# Fitting a nanobody to a DUF6641 family protein

How does a binder grip a surface where oily side chains lie among charged ones? Covering the oily groups releases water, but covering a charge is costly unless the binder offers it a partner. Our target, a DUF6641 family protein from Spiribacter, poses this problem across helices, a strand and loops. All structures and binding outcomes here are computed rather than measured.

Target sequence: MAVLNTLTFAKYSIPNNAGPVTKRRNKLLAKIDEQILLATDATYTPTKRVRTTGDDGNTRVIEKPKRVKRWWSVQTDGKVLLTVRYGARAIEFQKDKDAIEVENVDALPAMLQTVRHAVAEGELDELLAKYAEYGRSVRKRTK

Starting nanobody: DVQLVESGGGLVQPGGSLRLSCAASESISDFLILAWYRQGPGEQRELVAVIFLKGLANYADSVKGRFTISRDNAKNMVYLLMSNLRPEDTAVYYCNRIGFSPWGQGTQVTVSS

Predicted starting complex, target first:
Amino acid sequence: MAVLNTLTFAKYSIPNNAGPVTKRRNKLLAKIDEQILLATDATYTPTKRVRTTGDDGNTRVIEKPKRVKRWWSVQTDGKVLLTVRYGARAIEFQKDKDAIEVENVDALPAMLQTVRHAVAEGELDELLAKYAEYGRSVRKRTK
Amino acid sequence: DVQLVESGGGLVQPGGSLRLSCAASESISDFLILAWYRQGPGEQRELVAVIFLKGLANYADSVKGRFTISRDNAKNMVYLLMSNLRPEDTAVYYCNRIGFSPWGQGTQVTVSS
């Protein structure tokens, strides 16, 4: 009796998901990490798992090359334009501009790491939430 | 177009301190990223410090622990507090918005004994 009187009872829950803020961060962080690998590791060969049916009719899972589009382009003067993409949207780091100008390709990994750090520390949280809300709001209004 | 004007440079002895200022011609309240760069004699321009809208700062390894970037959005100012200065910190220092090409004239910092 006394032991039960000292207990606090709560609904059992498993943290099966981070909240929406953390989910949006992790989605972007994973993509930034892919871009850092593309920029720094010539041996990086992204793959995806694909289910196939063999000649014997059995299903098996194989790994195939995955096309990961680079977020950057090298300009004719050697400068680099970098986009940071959340889903299909490029983040605006300045008014009416959706690209970061990087001095050269050698500076690109450091810029990606800087953006990664800012995402991880929550600097972009409100912006990411707005991108999610704006997309839903526009679709609903056009109906 | 936003103008960013640097000031506060000068001649200082090793171990000394300076505070650089950057005045913006327009509000910086919605600029996600502001930065200080420097270019030494015969060198390429390099990123020194970055500050994000909420105040997160990131620094080049060569200045970590000695330099502090800050922003005052109400005054449209960016600052670089430089302490324990060394001869290798000698450069023209520039303030800029990451993703823009126009550079100001910069402010010269010379560290010499």
């Amino acid at each position: 009796m006394a032991v039960l009187n000292t207990l606090t009872f709560a609904k059992y829950s498993i943290p099966n998901n981070a909240g929406p803020v953390t989910k949006r961060r992790n989605k972007l962080l994973a993509k930034i990490d892919e871009q850092i690998l593309l920029a720094t590791d010539a041996t990086y060969t992204p793959t995806k798992r694909v289910r196939t049916t063999g000649d014997d009719g059995n299903t098996r899972v194989i790994e195939k090359p995955k096309r990961v589009k680079r977020w950057w382009s090298v300009q004719t003067d050697g400068k680099v334009l970098l986009t940071v993409r959340y889903g299909a949207r490029a983040i605006e780091f300045q008014k009416d501009k959706d690209a970061i100008e990087v001095e050269n390709v050698d500076a690109l990994p450091a810029m990606l790491q800087t953006v990664r750090h800012a995402v991880a520390e929550g600097e972009l949280d409100e912006l990411l939430a707005k991108y999610a809300e704006y997309g839903r709001s526009v679709r609903k209004r056009t109906k | 177009d936003v103008q960013l004007v640097e000031s506060g440079g000068g001649l200082v002895q090793p171990g000394g301190s300076l505070r650089l200022s950057c005045a913006a011609s327009e509000s910086i309240s919605d600029f996600l990223i502001l930065a200080w760069y420097r270019q030494g004699p015969g060198e390429q321009r390099e990123l020194v410090a970055v500050i994000f809208l909420k105040g997160l700062a990131n620094y080049a390894d060569s200045v970590k622990g000695r330099f502090t970037i800050s922003r005052d959005n109400a005054k449209n100012m960016v600052y670089l507090l430089m302490s324990n200065l060394r001869p290798e910190d000698t450069a023209v220092y520039y303030c800029n918005r990451i993703g823009f090409s126009p550079w100001g004239q910069g402010t010269q910092v010379t560290v010499s004994s």

Numbering is sequential along each chain, with no antibody scheme. Each round mutates the best design so far and is compared with it.

## Round 1

We begin with L56->Q in the binder's CDR2 loop, where leucine rests against target H117, A118, E121 and E123. Is this variant a weaker or stronger partner?

Much weaker, the prediction says, with no reliable binding arrangement. Despite its charges, this patch probably prefers a hydrophobic cover to a flexible amide.

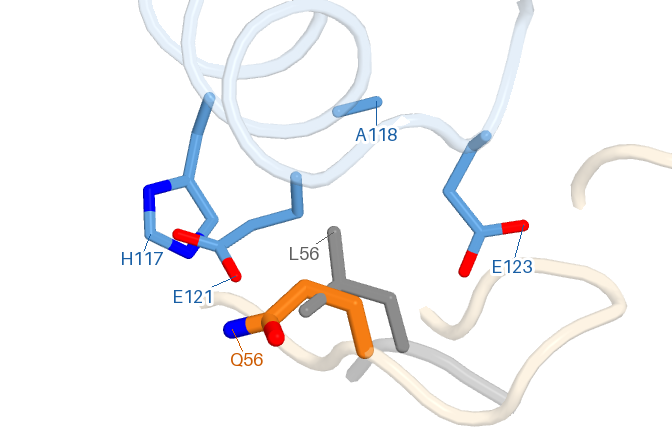
L56->Q beside target H117, A118, E121 and E123, with the old side chain gray, the new one orange and target residues blue. Throughout, dashed lines are the polar contacts of just the one model drawn; the discussion ignores those that don't recur across predictions.

## Round 2

Binder N58, also in CDR2, hydrogen-bonds to target T114. How does N58->R compare in affinity?

It is predicted to fall short. Arginine lies against target T114 and H117 but gives up the hydrogen bond, which may outweigh a new salt bridge between binder R45 and target E103.

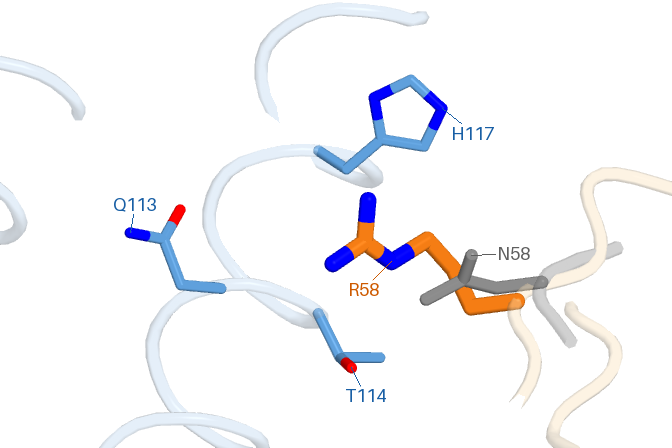
N58->R near target Q113, T114 and H117.

## Round 3

Binder L32 in CDR1 touches target F93 and L124, while binder F52 in CDR2 covers target T114, A118 and E123. What happens to binding with L32->F/F52->Q?

It likely drops sharply, and the model finds no convincing complex. Crowding at 32 or the lost ring at 52 could be responsible.

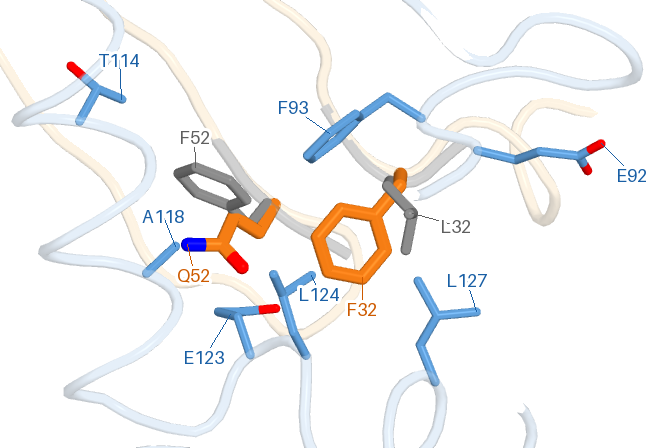
L32->F/F52->Q laid onto the earlier design's pose, near target F93, T114, A118, E123 and L124.

## Round 4

Binder G55 hydrogen-bonds through its backbone to target E123. Which word suits binding after G55->V, stronger or weaker?

Weaker, by a large predicted margin, and the binder's placement becomes uncertain. Glycine allows backbone angles that branched valine resists, and this turn may need them.

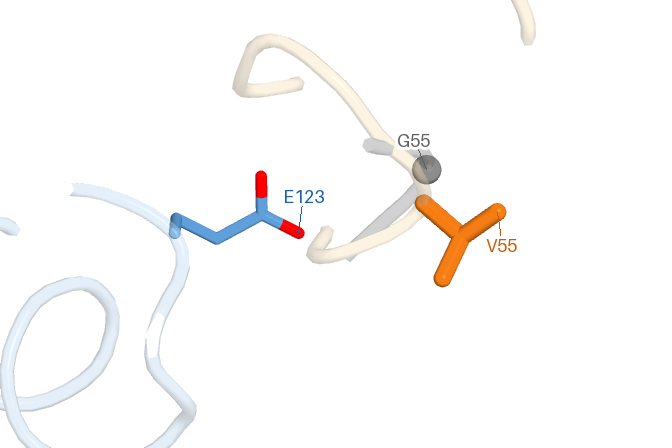
G55->V beside target E123.

## Round 5

Binder K54 forms a salt bridge with target E126 and hydrogen-bonds to target G122 and E123; binder L56 covers the neighboring helix. Is K54->E/L56->F predicted to bind more strongly?

No, far more weakly, with no trustworthy pose. A negative charge among glutamates is a plausible cause, though this pair cannot isolate it.

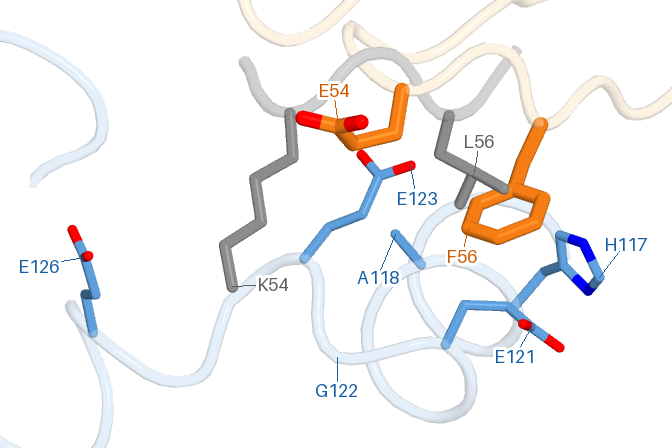
K54->E/L56->F near target H117, A118, E121, G122, E123 and E126.

## Round 6

In CDR3, binder I98 nestles against target I100 and M111. Does I98->E make the binder less sticky?

Yes, much less in the prediction. Glutamate still reaches target I100 but loses M111, and burying a charge among these oily groups is probably expensive.

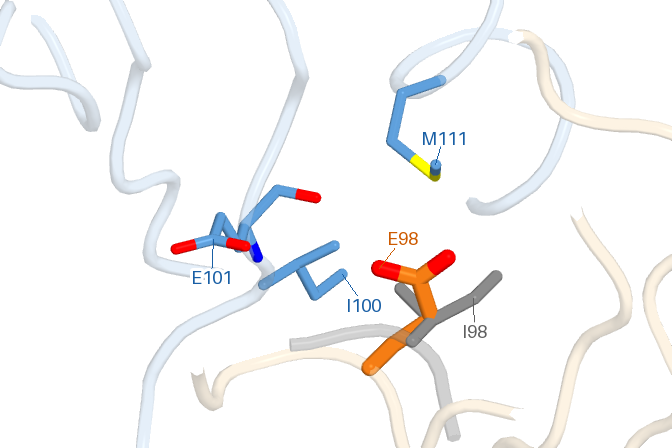
I98->E near target I100, E101 and M111.

## Round 7

K54->W replaces the binder lysine that meets target G122, E123 and E126. Do we get a weaker or stronger partner?

A far weaker one is predicted, without a dependable complex. Tryptophan, like glutamate, cannot keep the salt bridge, suggesting that this acidic corner favors a positive charge.

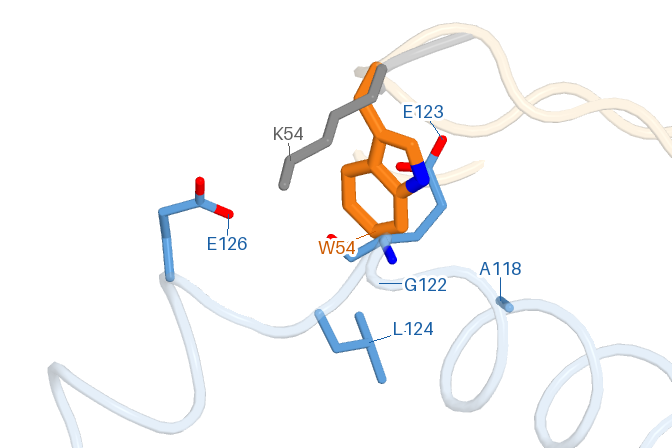
K54->W laid onto the earlier design's pose, near target G122, E123 and E126.

## Round 8

Binder F100 in CDR3 only grazes target Q94. How does F100->Y compare in affinity?

It outperforms its parent in the prediction and becomes the best design so far. Tyrosine settles against target K97 and A99 and hydrogen-bonds to the A99 backbone, so the added hydroxyl probably anchors the ring. Binder I98 also gains a backbone hydrogen bond with target E101.

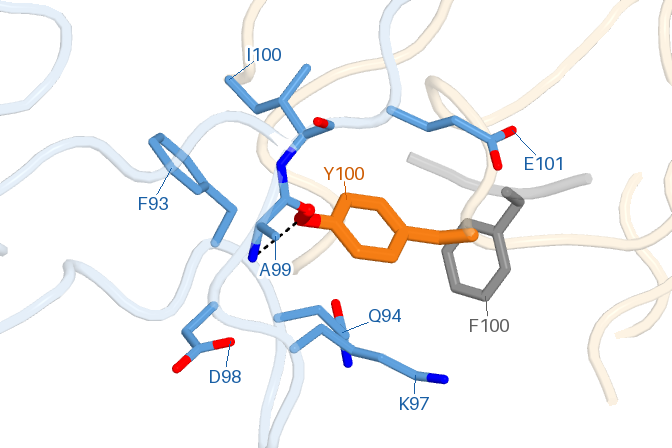
F100->Y near target Q94, K97, A99 and E101.

## Round 9

Binder F31 in CDR1 leans on target Q94. What does F31->V do to binding?

It likely goes down. Valine still touches target Q94, and binder L32 gains a backbone bond to target F93, so the contacts hardly explain the loss. Perhaps valine offers less surface than the ring with no polar bond in return.

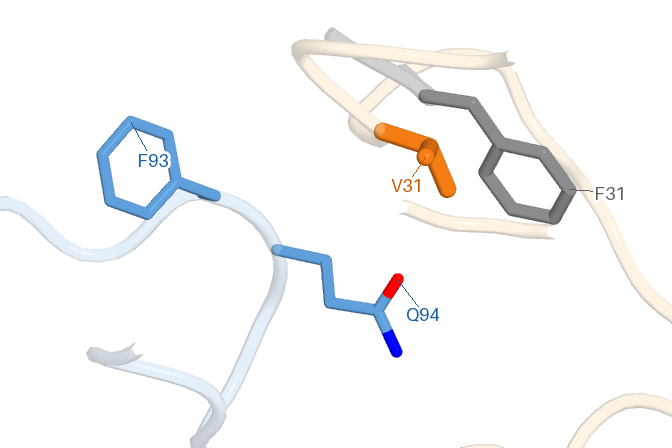
F31->V beside target F93 and Q94.

## Round 10

F31->S/N58->D replaces the same binder ring beside target Q94, along with the asparagine that now touches target T114 and hydrogen-bonds to target H117. Stronger or weaker?

Stronger, as modelled, and we carry both mutations forward. Binder S31 and D30 hydrogen-bond to target Q94, and binder D58 keeps the bond to target H117. Binder L32 leaves target L124 but bonds to the backbone of target F93. Short polar side chains may suit both spots, though neither mutation can be credited alone.

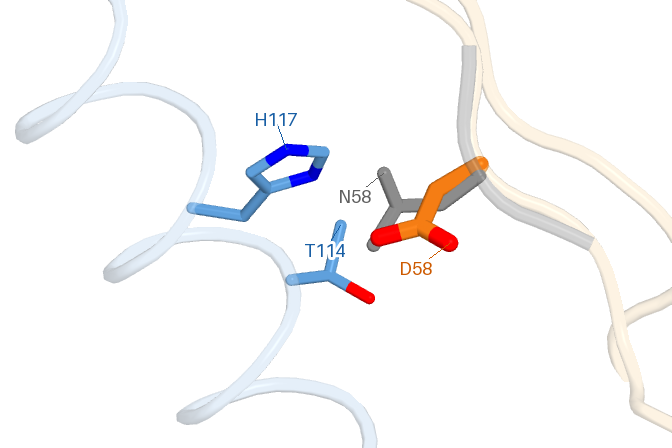
N58->D beside target T114 and H117.

## Round 11

Binder I33 contacts target F93, the backbone of binder L53 bonds to target E123, and binder Y100 lies on target K97 and A99. Is I33->K/L53->S/Y100->F predicted to bind more strongly?

No, much more weakly, and no credible pose emerges. The variant puts a charge beside an aromatic ring, shrinks a CDR2 side chain and undoes round 8; any of these could contribute.

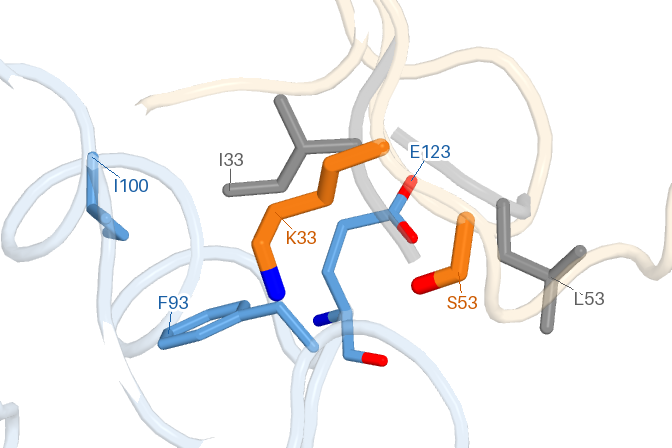
I33->K and L53->S laid onto the earlier design's pose, near target F93, I100 and E123.

## Round 12

Binder K54 pairs with target E126, binder L56 covers the helix at target H117 and A118, and binder R97 in CDR3 hydrogen-bonds to target Q94. Is K54->R/L56->Q/R97->L less sticky?

Yes, far less by prediction, with its position unresolved. Glutamine at 56 was damaging alone, so we learn little about the other mutations.

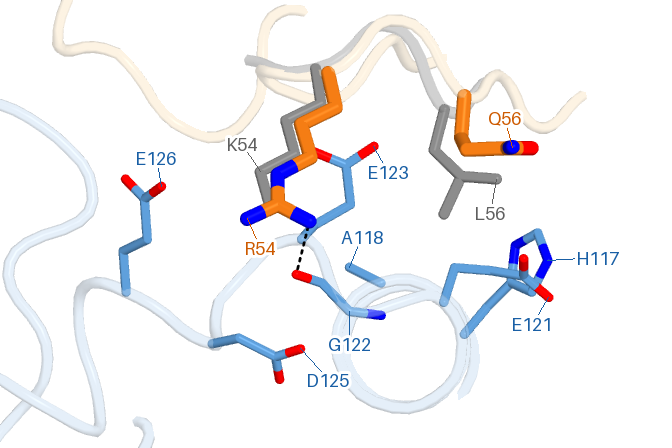
K54->R and L56->Q near target H117, A118, E121, E123 and E126.

## Round 13

Binder D30 in CDR1 hydrogen-bonds to target Q94. Does D30->N make a weaker or stronger partner?

Weaker, the model suggests. Asparagine merely brushes target F93 and Q94, and the lost hydrogen bond is the likely cost.

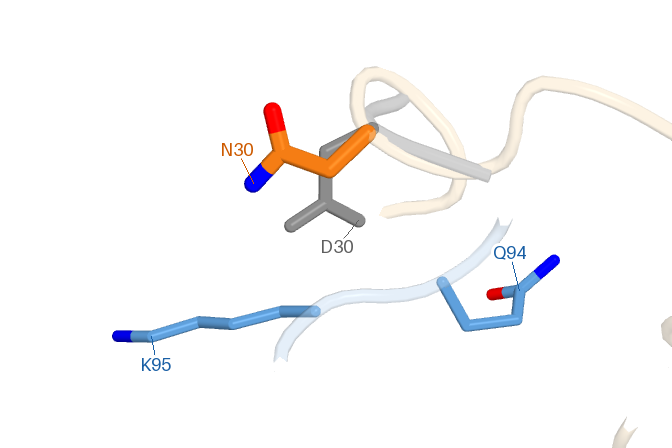
D30->N near target Q94 and K95.

## Round 14

Binder L56 still covers target H117, A118, E121 and E123, while binder I98 now touches only target I100. How does L56->F/I98->M compare in affinity?

It closely matches the best design so far in the prediction and is not kept. Phenylalanine preserves leucine's contacts, and methionine adds target M111 and a backbone bond to target E101. Binder D30 loses its bond to target Q94, perhaps offsetting those gains. That phenylalanine is tolerated here points toward K54->E as the trouble in round 5.

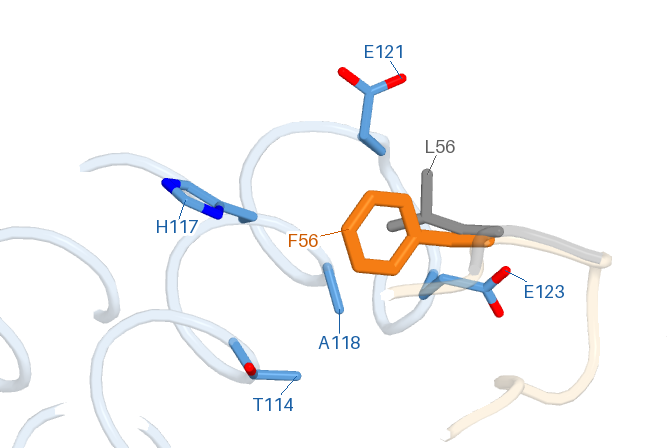
L56->F near target T114, H117, A118, E121 and E123.

## Round 15

D30->N/L56->Y/I98->M changes the binder residues that meet target Q94, the helix around target H117, and target I100, respectively. What happens to binding?

It likely goes up, and all three mutations are kept. Binder N30 makes only glancing contact, Y56 keeps leucine's contacts, and M98 reaches target I100, M111 and the E101 backbone. Binder D58 switches its hydrogen bond from target H117 to T114, and the backbone of framework L47 bonds to target E103.

Given rounds 13 and 14, tyrosine is a tempting explanation, since a ring with a polar tip could suit a patch edged with glutamates. Yet it makes no new hydrogen bond and was never tried alone.

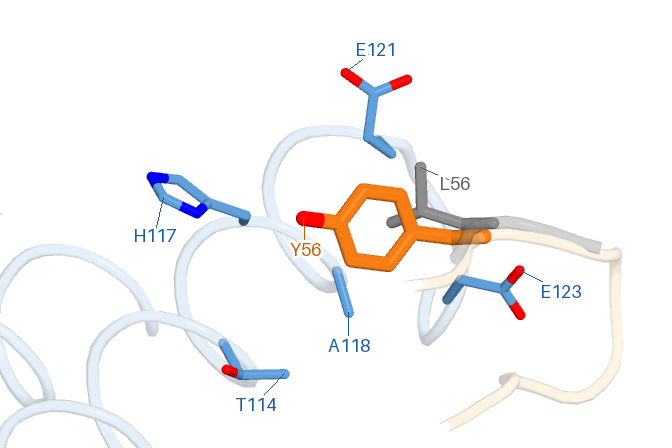
L56->Y near target T114, H117, A118, E121 and E123.

## What this target wants

The best design overall carries D30->N/F31->S/L56->Y/N58->D/I98->M/F100->Y. Its interface is confidently modelled, and it is predicted to bind far better than the starting nanobody.

Final sequence: DVQLVESGGGLVQPGGSLRLSCAASESISNSLILAWYRQGPGEQRELVAVIFLKGYADYADSVKGRFTISRDNAKNMVYLLMSNLRPEDTAVYYCNRMGYSPWGQGTQVTVSS

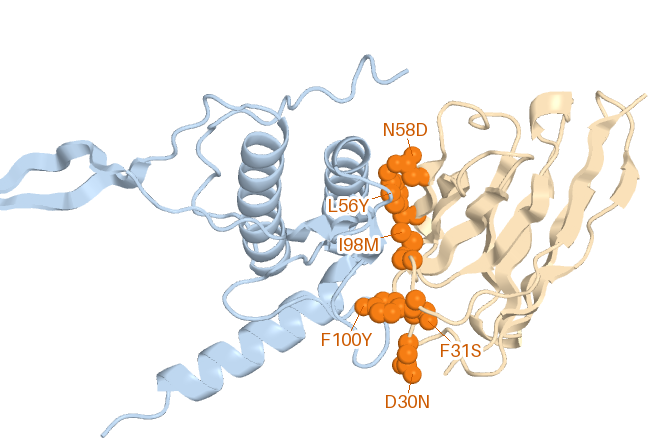
The final complex, with the target pale blue, the binder pale orange and side chains that differ from the start as orange spheres.

In CDR2, the predictions favor binder K54 facing target E126 and G55 within a turn whose backbone grips target E123. They favor a hydrophobic or aromatic cover at binder 56, alongside the retained F52, and a short hydrogen-bonding side chain at 58.

In CDR3, they favor an oily residue at binder 98 against target I100 and M111, and tyrosine at binder 100 reaching the backbone of target A99. Binder L32 and I33 cover target F93, while binder S31 and R97 bond to target Q94, though these were changed or introduced only in combinations.

The predictions argue against glutamate or tryptophan at binder 54, valine at 31 or 55, glutamine at 56, arginine at 58, glutamate at 98, and asparagine at 30 on its own.